The target is a GmrSD restriction endonucleases C-terminal domain-containing protein.

Target sequence: MVTDSSCAATSGTWVSPYDNLTVTSASSLDIDHIVPLAEAWDSGASAWTTAQRQAFANDVTRPQLLAVSASTNRSKGDKDPAEWLPPVTGYRCTYVRAWVQVKYYYNLSVDSAEKTALSNVLAGC

Starting nanobody, numbered sequentially along the chain: EVQLLESGGGEVQPGGSLRLSCAASGFMSSFKRISWYRQAPGKQREWVSTIKRRGGKLYAESVKGRFTISRDNAKNTLYLQMSSLRAEDTAVYYCAKPRDIDDDSGSFGEFQHYWGQGTLVTVKP

Co-folded model of the target and the binder:
């Protein structure tokens, strides 16, 4: 797929890590926040400055951003690991490690159900 | 549209306790997140606590161990049990429910909430 002079979608293929679907249109991809913005807000980001929140949302150094199929990303929504994990079981260790890394780096809180779900996945890693 | 109405505010001595209530229209069981915020005179509104649909509870560091959030889905009511109250807890307390928006679409800059009118808590000096 070829796009106009704006920074719109380009042609290519991507295998979405959440569901192993092959995506050939940029309009079918989302850039997912591993820790969703709503989760971060309620975990401590509401107390940050605008600049700190922007750094979180756009972080390319921690494993916060991932290109995935739009369909599975919408199923994830703002859910934490107690509510949702990637359908592809082989990706779950990577997902949970990313979640923990991001929350640790940013000093975000973890609730008890979320901690249990993270621990359960990590035990098999 | 969601309507929220707080009650239970009043005057209390330092070290005392109060229980705030927030009555919601609609079905509270469908809310992914619902929160308490507070605003002291001359200060920005600040997040206090959130309860997630599956019962996960998050607290601001300043209230952790002293405040307990809960909800009764059958009564469509959110609660905040406050204990060991201090002068700095004096504020108007609001319950808030975030609007249902696609949280992976961009940025924190457009987080919108339905708000109640607030209930005043005064902790005497």
């Amino acid at each position: 797929m070829v796009t106009d002079s704006s920074c719109a979608a380009t042609s290519g293929t991507w295998v979405s890590p959440y569901d192993n679907l092959t995506v050939t249109s940029a309009s079918s991809l989302d850039i997912d926040h591993i820790v969703p913005l709503a989760e971060a807000w309620d975990s401590g980001a509401s107390a940050w400055t605008t600049a700190q929140r922007q750094a979180f949302a756009n972080d390319v150094t921690r494993p916060q951003l991932l290109a995935v199929s739009a369909s599975t990303n919408r199923s994830k929504g703002d859910k934490d690991p107690a509510e949702w994990l990637p359908p592809v079981t082989g990706y779950r260790c990577t997902y949970v490690r990313a979640w923990v890394q991001v929350k640790y780096y940013y000093n975000l809180s973890v609730d008890s159900a979320e901690k249990t779900a993270l621990s359960n996945v990590l035990a098999g890693c | 549209e969601v309507q929220l109405l707080e009650s239970g505010g009043g005057e209390v001595q330092p070290g005392g306790s109060l229980r705030l209530s927030c009555a919601a229209s609609g079905f509270m069981s469908s809310f992914k997140r619902i929160s308490w915020y507070r605003q002291a005179p001359g200060k920005q509104r600040e997040w206090v606590s959130t309860i997630k649909r599956r019962g996960g509870k998050l607290y601001a560091e300043s209230v952790k161990g002293r405040f307990t959030i809960s909800r009764d889905n059958a009564k469509n009511t959110l609660y905040l049990q406050m204990s060991s109250l201090r002068a700095e807890d004096t504020a108007v307390y609001y319950c808030a429910k975030p609007r249902d928006i696609d949280d992976d679409s961009g940025s924190f800059g457009e987080f919108q909430h339905y708000w109640g009118q607030g209930t005043l808590v005064t902790v005497k000096p």

All structures and outcomes described here are computed predictions, and none has been measured.

The first mutant, L58→I + D103→T, is a poorer predicted binder than its parent, the starting nanobody. In the parent, L58 of CDR2 rests against target D42, S109 and D111, and D103 of CDR3 against target P36. Both replacements branch close to the backbone and may fit these surfaces less well, but the mutant cannot be placed reliably on the target, so the cause is unresolved.

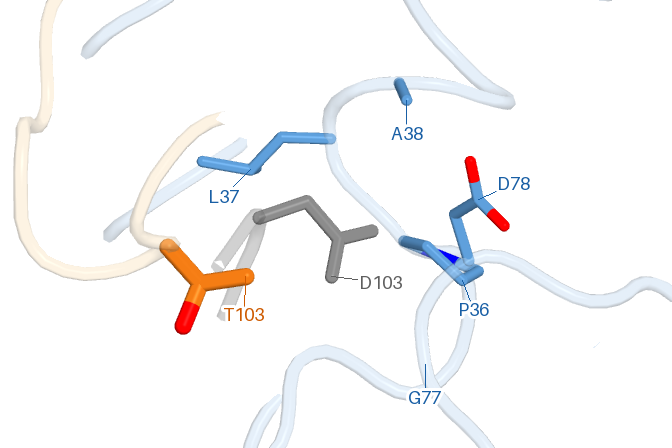
D103→T overlaid on the parent's pose near target P36, L37 and D78, with the old side chain in gray, the new one in orange and target residues in blue. Each close-up shows one of several predicted models, with close polar atoms joined by dashes; the text follows the consensus of the predictions, so the two can differ.

R33→K + F111→M, also made in the starting nanobody, is predicted to be damaging. R33 of CDR1 forms salt bridges with target E39, D42 and D78 and a hydrogen bond to the D78 backbone, while F111 of CDR3 lies against target W41. No dependable pose emerges for the mutant. Lysine keeps the charge but lacks arginine's broad, hydrogen-bonding guanidinium group, which may matter here, as may the loss of the ring at 111.

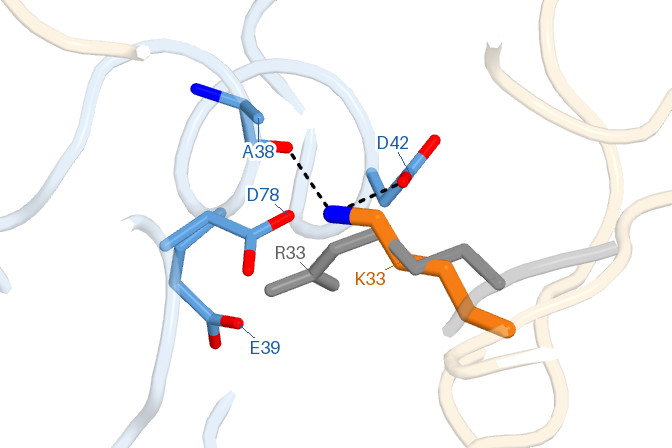
R33→K among target A38, E39, D42 and D78.

R33→F + G106→T is predicted to be tolerated, with no clear gain, so the parent is kept. The phenylalanine gives up the salt bridges and leans on target A38, W41 and D42, while T106 in CDR3 makes a backbone hydrogen bond with target Q54. The nanobody shifts, losing the contacts of its Y37 with target W41 and of its W47 and T50 with target D42. Its K32 now pairs with target E39, which may partly replace the missing charge.

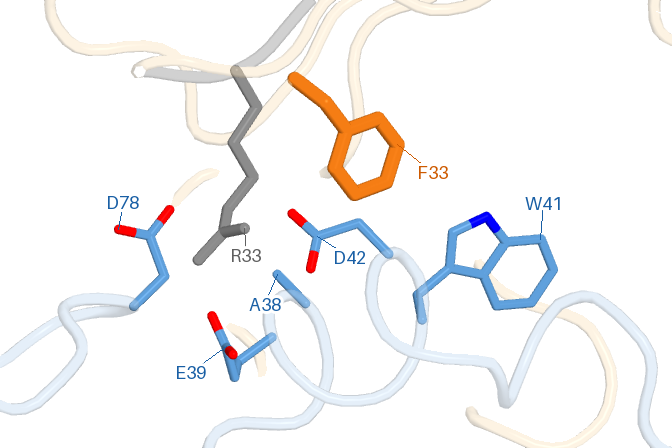
R33→F with target A38, E39, W41, D42 and D78.

R54→M + F108→H gives a better predicted binder, which becomes the parent. In CDR2, M54 stays against target E83 but loses arginine's hydrogen bond to the backbone of target A82. In CDR3, F108 lies on a largely hydrophobic target patch that includes L37, W41 and F56, whereas H108 makes a backbone hydrogen bond with target Q54. Binder S107, G109 and E110 gain hydrogen bonds to target N58, R53 and T50, respectively, and binder D104 loses its bond to target N73. A resettled CDR3 could explain the gain, although neither substitution is tested alone.

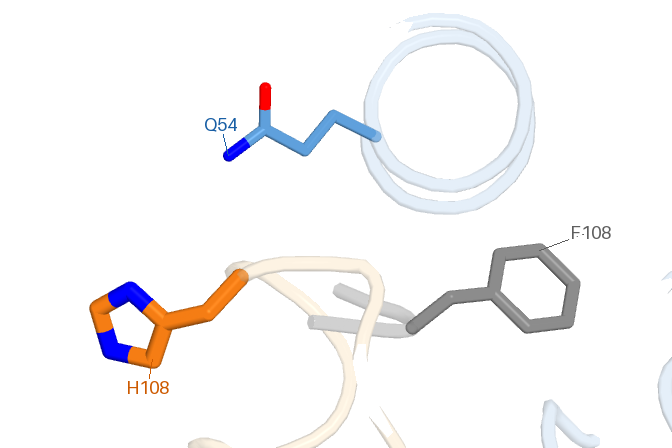
F108→H beside target Q54, with the earlier binder overlaid on the new pose.

In this new parent, R33→L + K57→Q is predicted to be severely damaging. Leucine cannot pair with the target carboxylates around binder R33, whereas K57 in CDR2 only grazes target D111. The arginine therefore seems the greater loss, but both substitutions remove positive charge near an acidic surface, and there is no reliable pose to inspect.

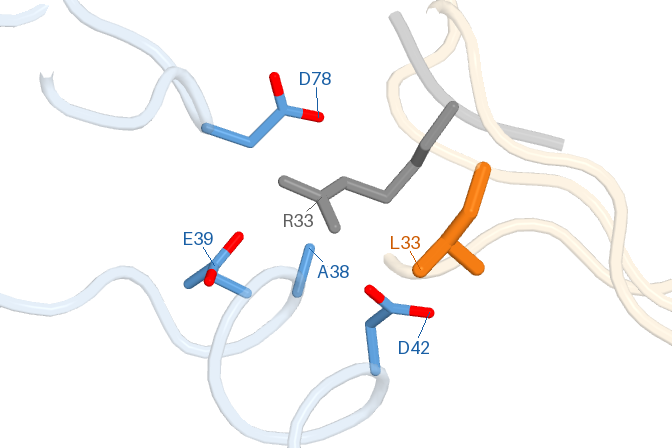
R33→L facing target A38, E39, D42 and D78.

The CDR2 mutant K52→H + R53→S is a much poorer predicted binder, with no convincing placement on the target. In the parent, K52 forms salt bridges with target E39, D80, D111 and E114, and binder R53 pairs with target E83 despite lying near the like-charged target K79. A shorter, mostly neutral histidine and a small serine probably leave these acids without a counter-charge.

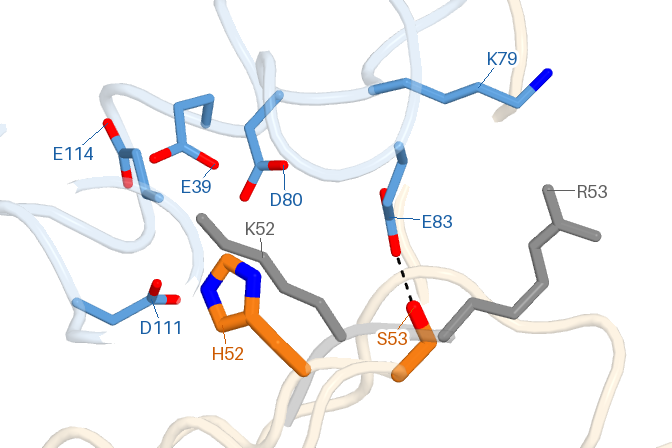
K52→H + R53→S with target E39, K79, D80, E83, D111 and E114.

Severe damage is also predicted for G56→A + F111→D. The parent's F111 covers target L37, A38 and W41, a nonpolar surface where a carboxylate would be costly to bury. G56 in CDR2 hardly reaches target D111, though replacing a glycine can strain a loop. Either effect could underlie the mutant's uncertain pose.

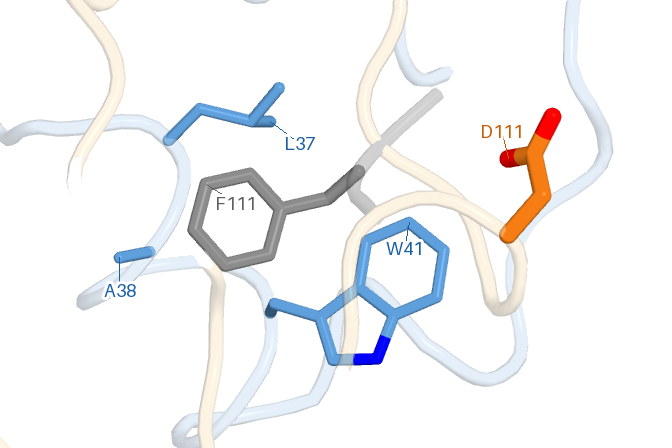
F111→D overlaid on the parent's pose at target L37, A38 and W41.

R33→K + M54→R yields a far poorer predicted binder whose position on the target is unresolved. Position 54, next to target E83, merely regains its starting residue, while lysine again replaces the arginine that bridges target E39, D42 and D78. Both lysine mutants fare badly, suggesting that charge alone is insufficient at 33, although each carries a second substitution.

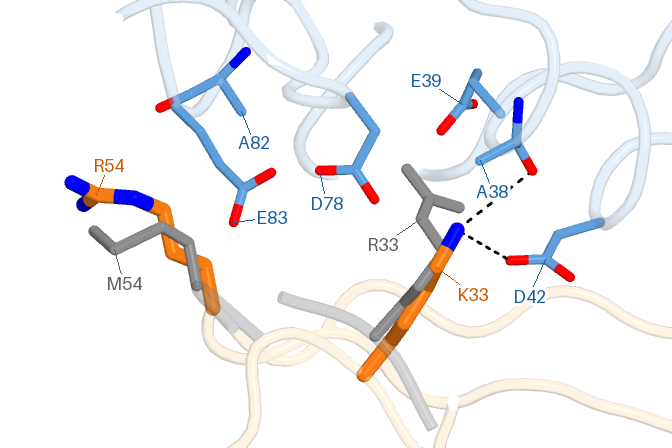
R33→K + M54→R with target A38, E39, D42, D78, A82 and E83.

R33→Y + F111→M is predicted to be highly damaging. Tyrosine cannot supply the salt bridges of R33, and methionine removes the ring lying on target L37, A38 and W41. Without a trustworthy pose, the contacts do not explain why this mutant fares so differently from the earlier one with phenylalanine at 33.

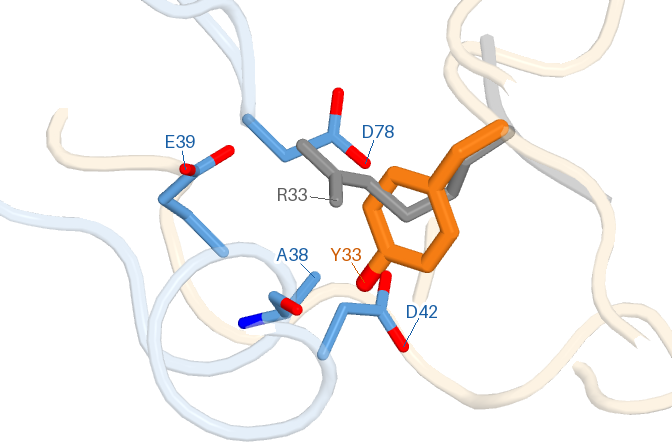
R33→Y overlaid on the parent's pose near target A38, E39, D42 and D78.

The related R33→Y + F111→L is likewise a much poorer predicted binder and has no settled pose. Leucine, like methionine, keeps a hydrophobic side chain available for target W41, so the shared loss of the R33 salt bridges is the simpler explanation for both mutants.

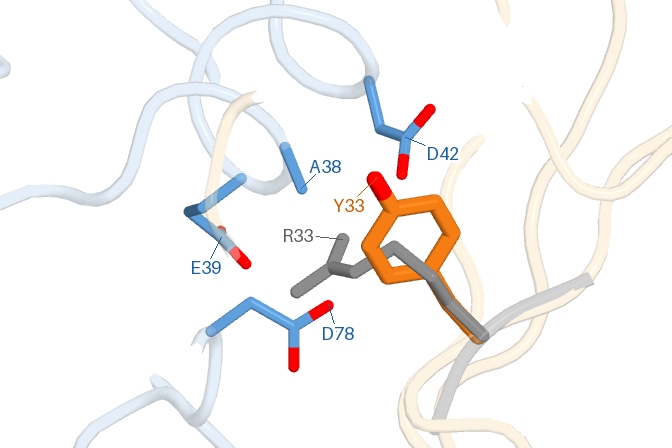
R33→Y from the leucine-containing mutant, overlaid on the parent's pose with target A38, E39, D42 and D78.

In CDR3, E110→Y + H113→Y is predicted to be damaging. The parent's E110 hydrogen-bonds to target T50 and its H113 rests on target W41, whereas Y110 only brushes target L37 and Y113 scarcely meets W41. The backbone hydrogen bonds of binder S107, H108 and G109 also disappear, suggesting that the bulkier rings unseat the loop.

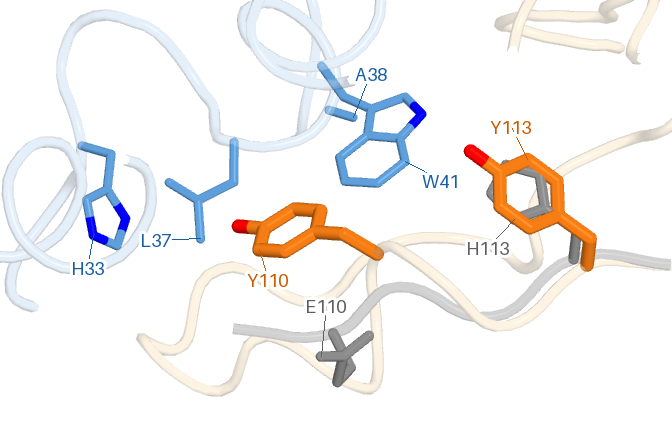
E110→Y + H113→Y near target H33, L37, A38 and W41, with the earlier binder overlaid on the new pose.

M54→S + F111→L is predicted to be strongly advantageous, and both substitutions are carried forward. S54 still touches target E83, and L111 retains target A38 and W41 while releasing L37. These modest changes do not explain so large a gain, though a small polar serine may suit its acidic neighbour. Since leucine is acceptable at 111 here, R33→Y is the likelier source of damage in R33→Y + F111→L.

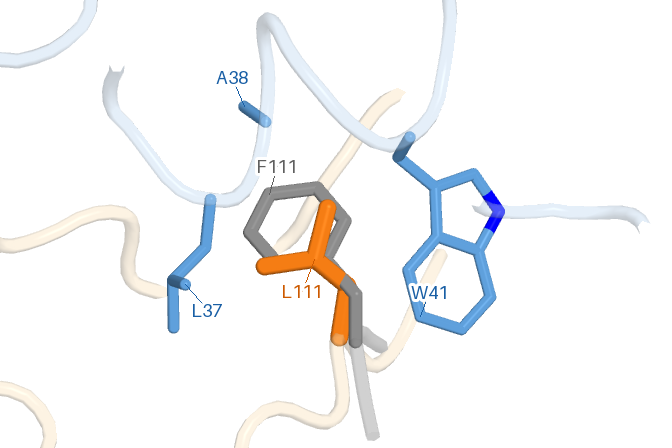
F111→L against target L37, A38 and W41.

Adding K57→F + D104→Y produces a better predicted binder and the next parent. F57, like the lysine before it, only skims target D111. In CDR3, D104 has no steady partner, and Y104 lightly touches target D30, I31 and N73; elsewhere, binder L58 gains contact with target S43. Removing a negative charge near an acidic surface may help, but such faint contacts leave the cause open.

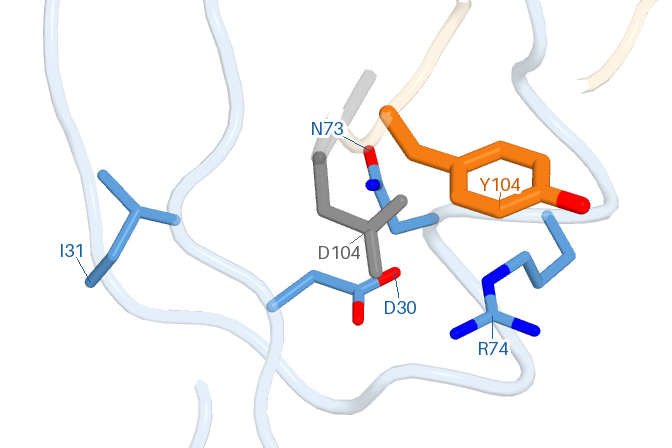
D104→Y near target D30, I31, N73 and R74.

With S54→N + H108→F, the nanobody becomes a far poorer predicted binder and loses its well-defined pose. In the parent, S54 sits against target E83 and H108 has only a glancing contact with target Q54. Phenylalanine packs extensively at 108 in the starting design but may no longer suit the altered loop; alternatively, asparagine may fit badly at 54.

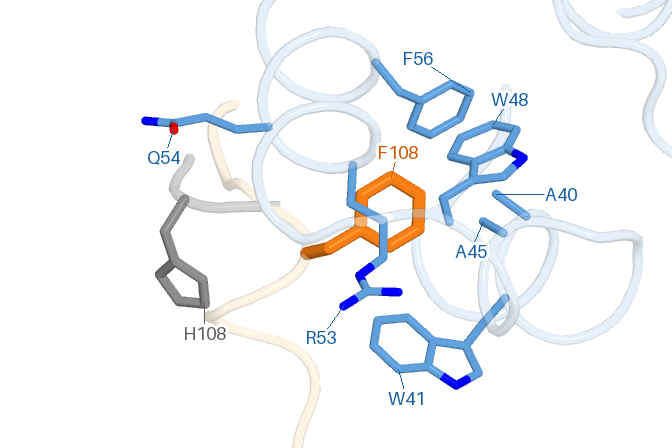
H108→F overlaid on the parent's pose among target A40, W41, A45, W48, R53, Q54 and F56.

S54→D + Y104→L is predicted to be very damaging. D54 loses steady contact with target E83, plausibly through charge repulsion, and L104 just reaches target H33. Binder R33 also stops packing against target E39, and binder L58 against target S43, so the disturbance spreads beyond the substituted positions.

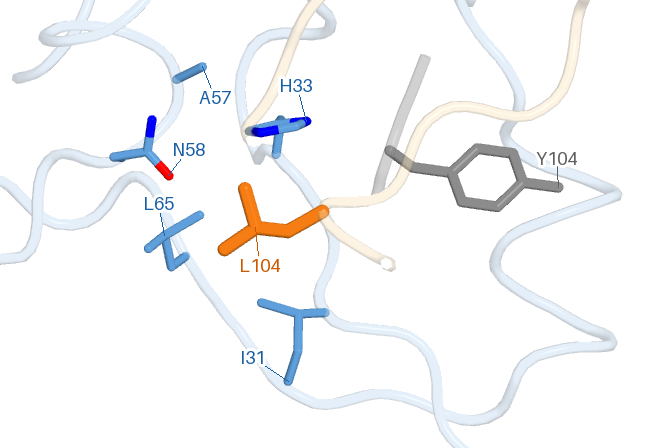
Y104→L near target I31, H33, A57, N58 and L65, with the earlier binder overlaid on the new pose.

The best design overall is therefore the standing parent, R54→S + K57→F + D104→Y + F108→H + F111→L relative to the start. It is a far better predicted binder than the starting nanobody, and its interface is modelled with confidence.

Final sequence: EVQLLESGGGEVQPGGSLRLSCAASGFMSSFKRISWYRQAPGKQREWVSTIKRSGGFLYAESVKGRFTISRDNAKNTLYLQMSSLRAEDTAVYYCAKPRDIDDYSGSHGELQHYWGQGTLVTVKP

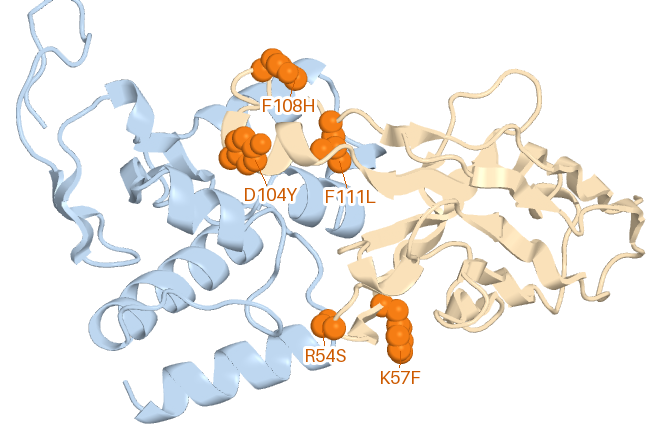
The final complex, with the target in pale blue, the binder in pale orange and the side chains that differ from the start as orange spheres.

The predictions favor a binder that meets this target's acidic surface with well-placed positive charges: R33 for target E39, D42 and D78, K52 for target E39, D80, D111 and E114, and R53 for target E83. Binder W47, T50 and L58 surround target D42. The helical surface at target A38 and W41 suits a hydrophobic residue at 111, leucine in the best design, with binder Y37 and H113 also engaging W41. Binder E110 lies against target T50 and forms a salt bridge with target R53. Serine at 54, histidine at 108 and aromatic residues at 57 and 104 accompany the gains, although each arrives with a second substitution.

The predictions disfavor mutants that place an acid at binder position 54 or 111, strip the charges from 52 and 53, or put tyrosines at 110 and 113 together. They also argue for keeping R33, whose replacement is tolerated only as phenylalanine, alongside G106→T and in a shifted pose.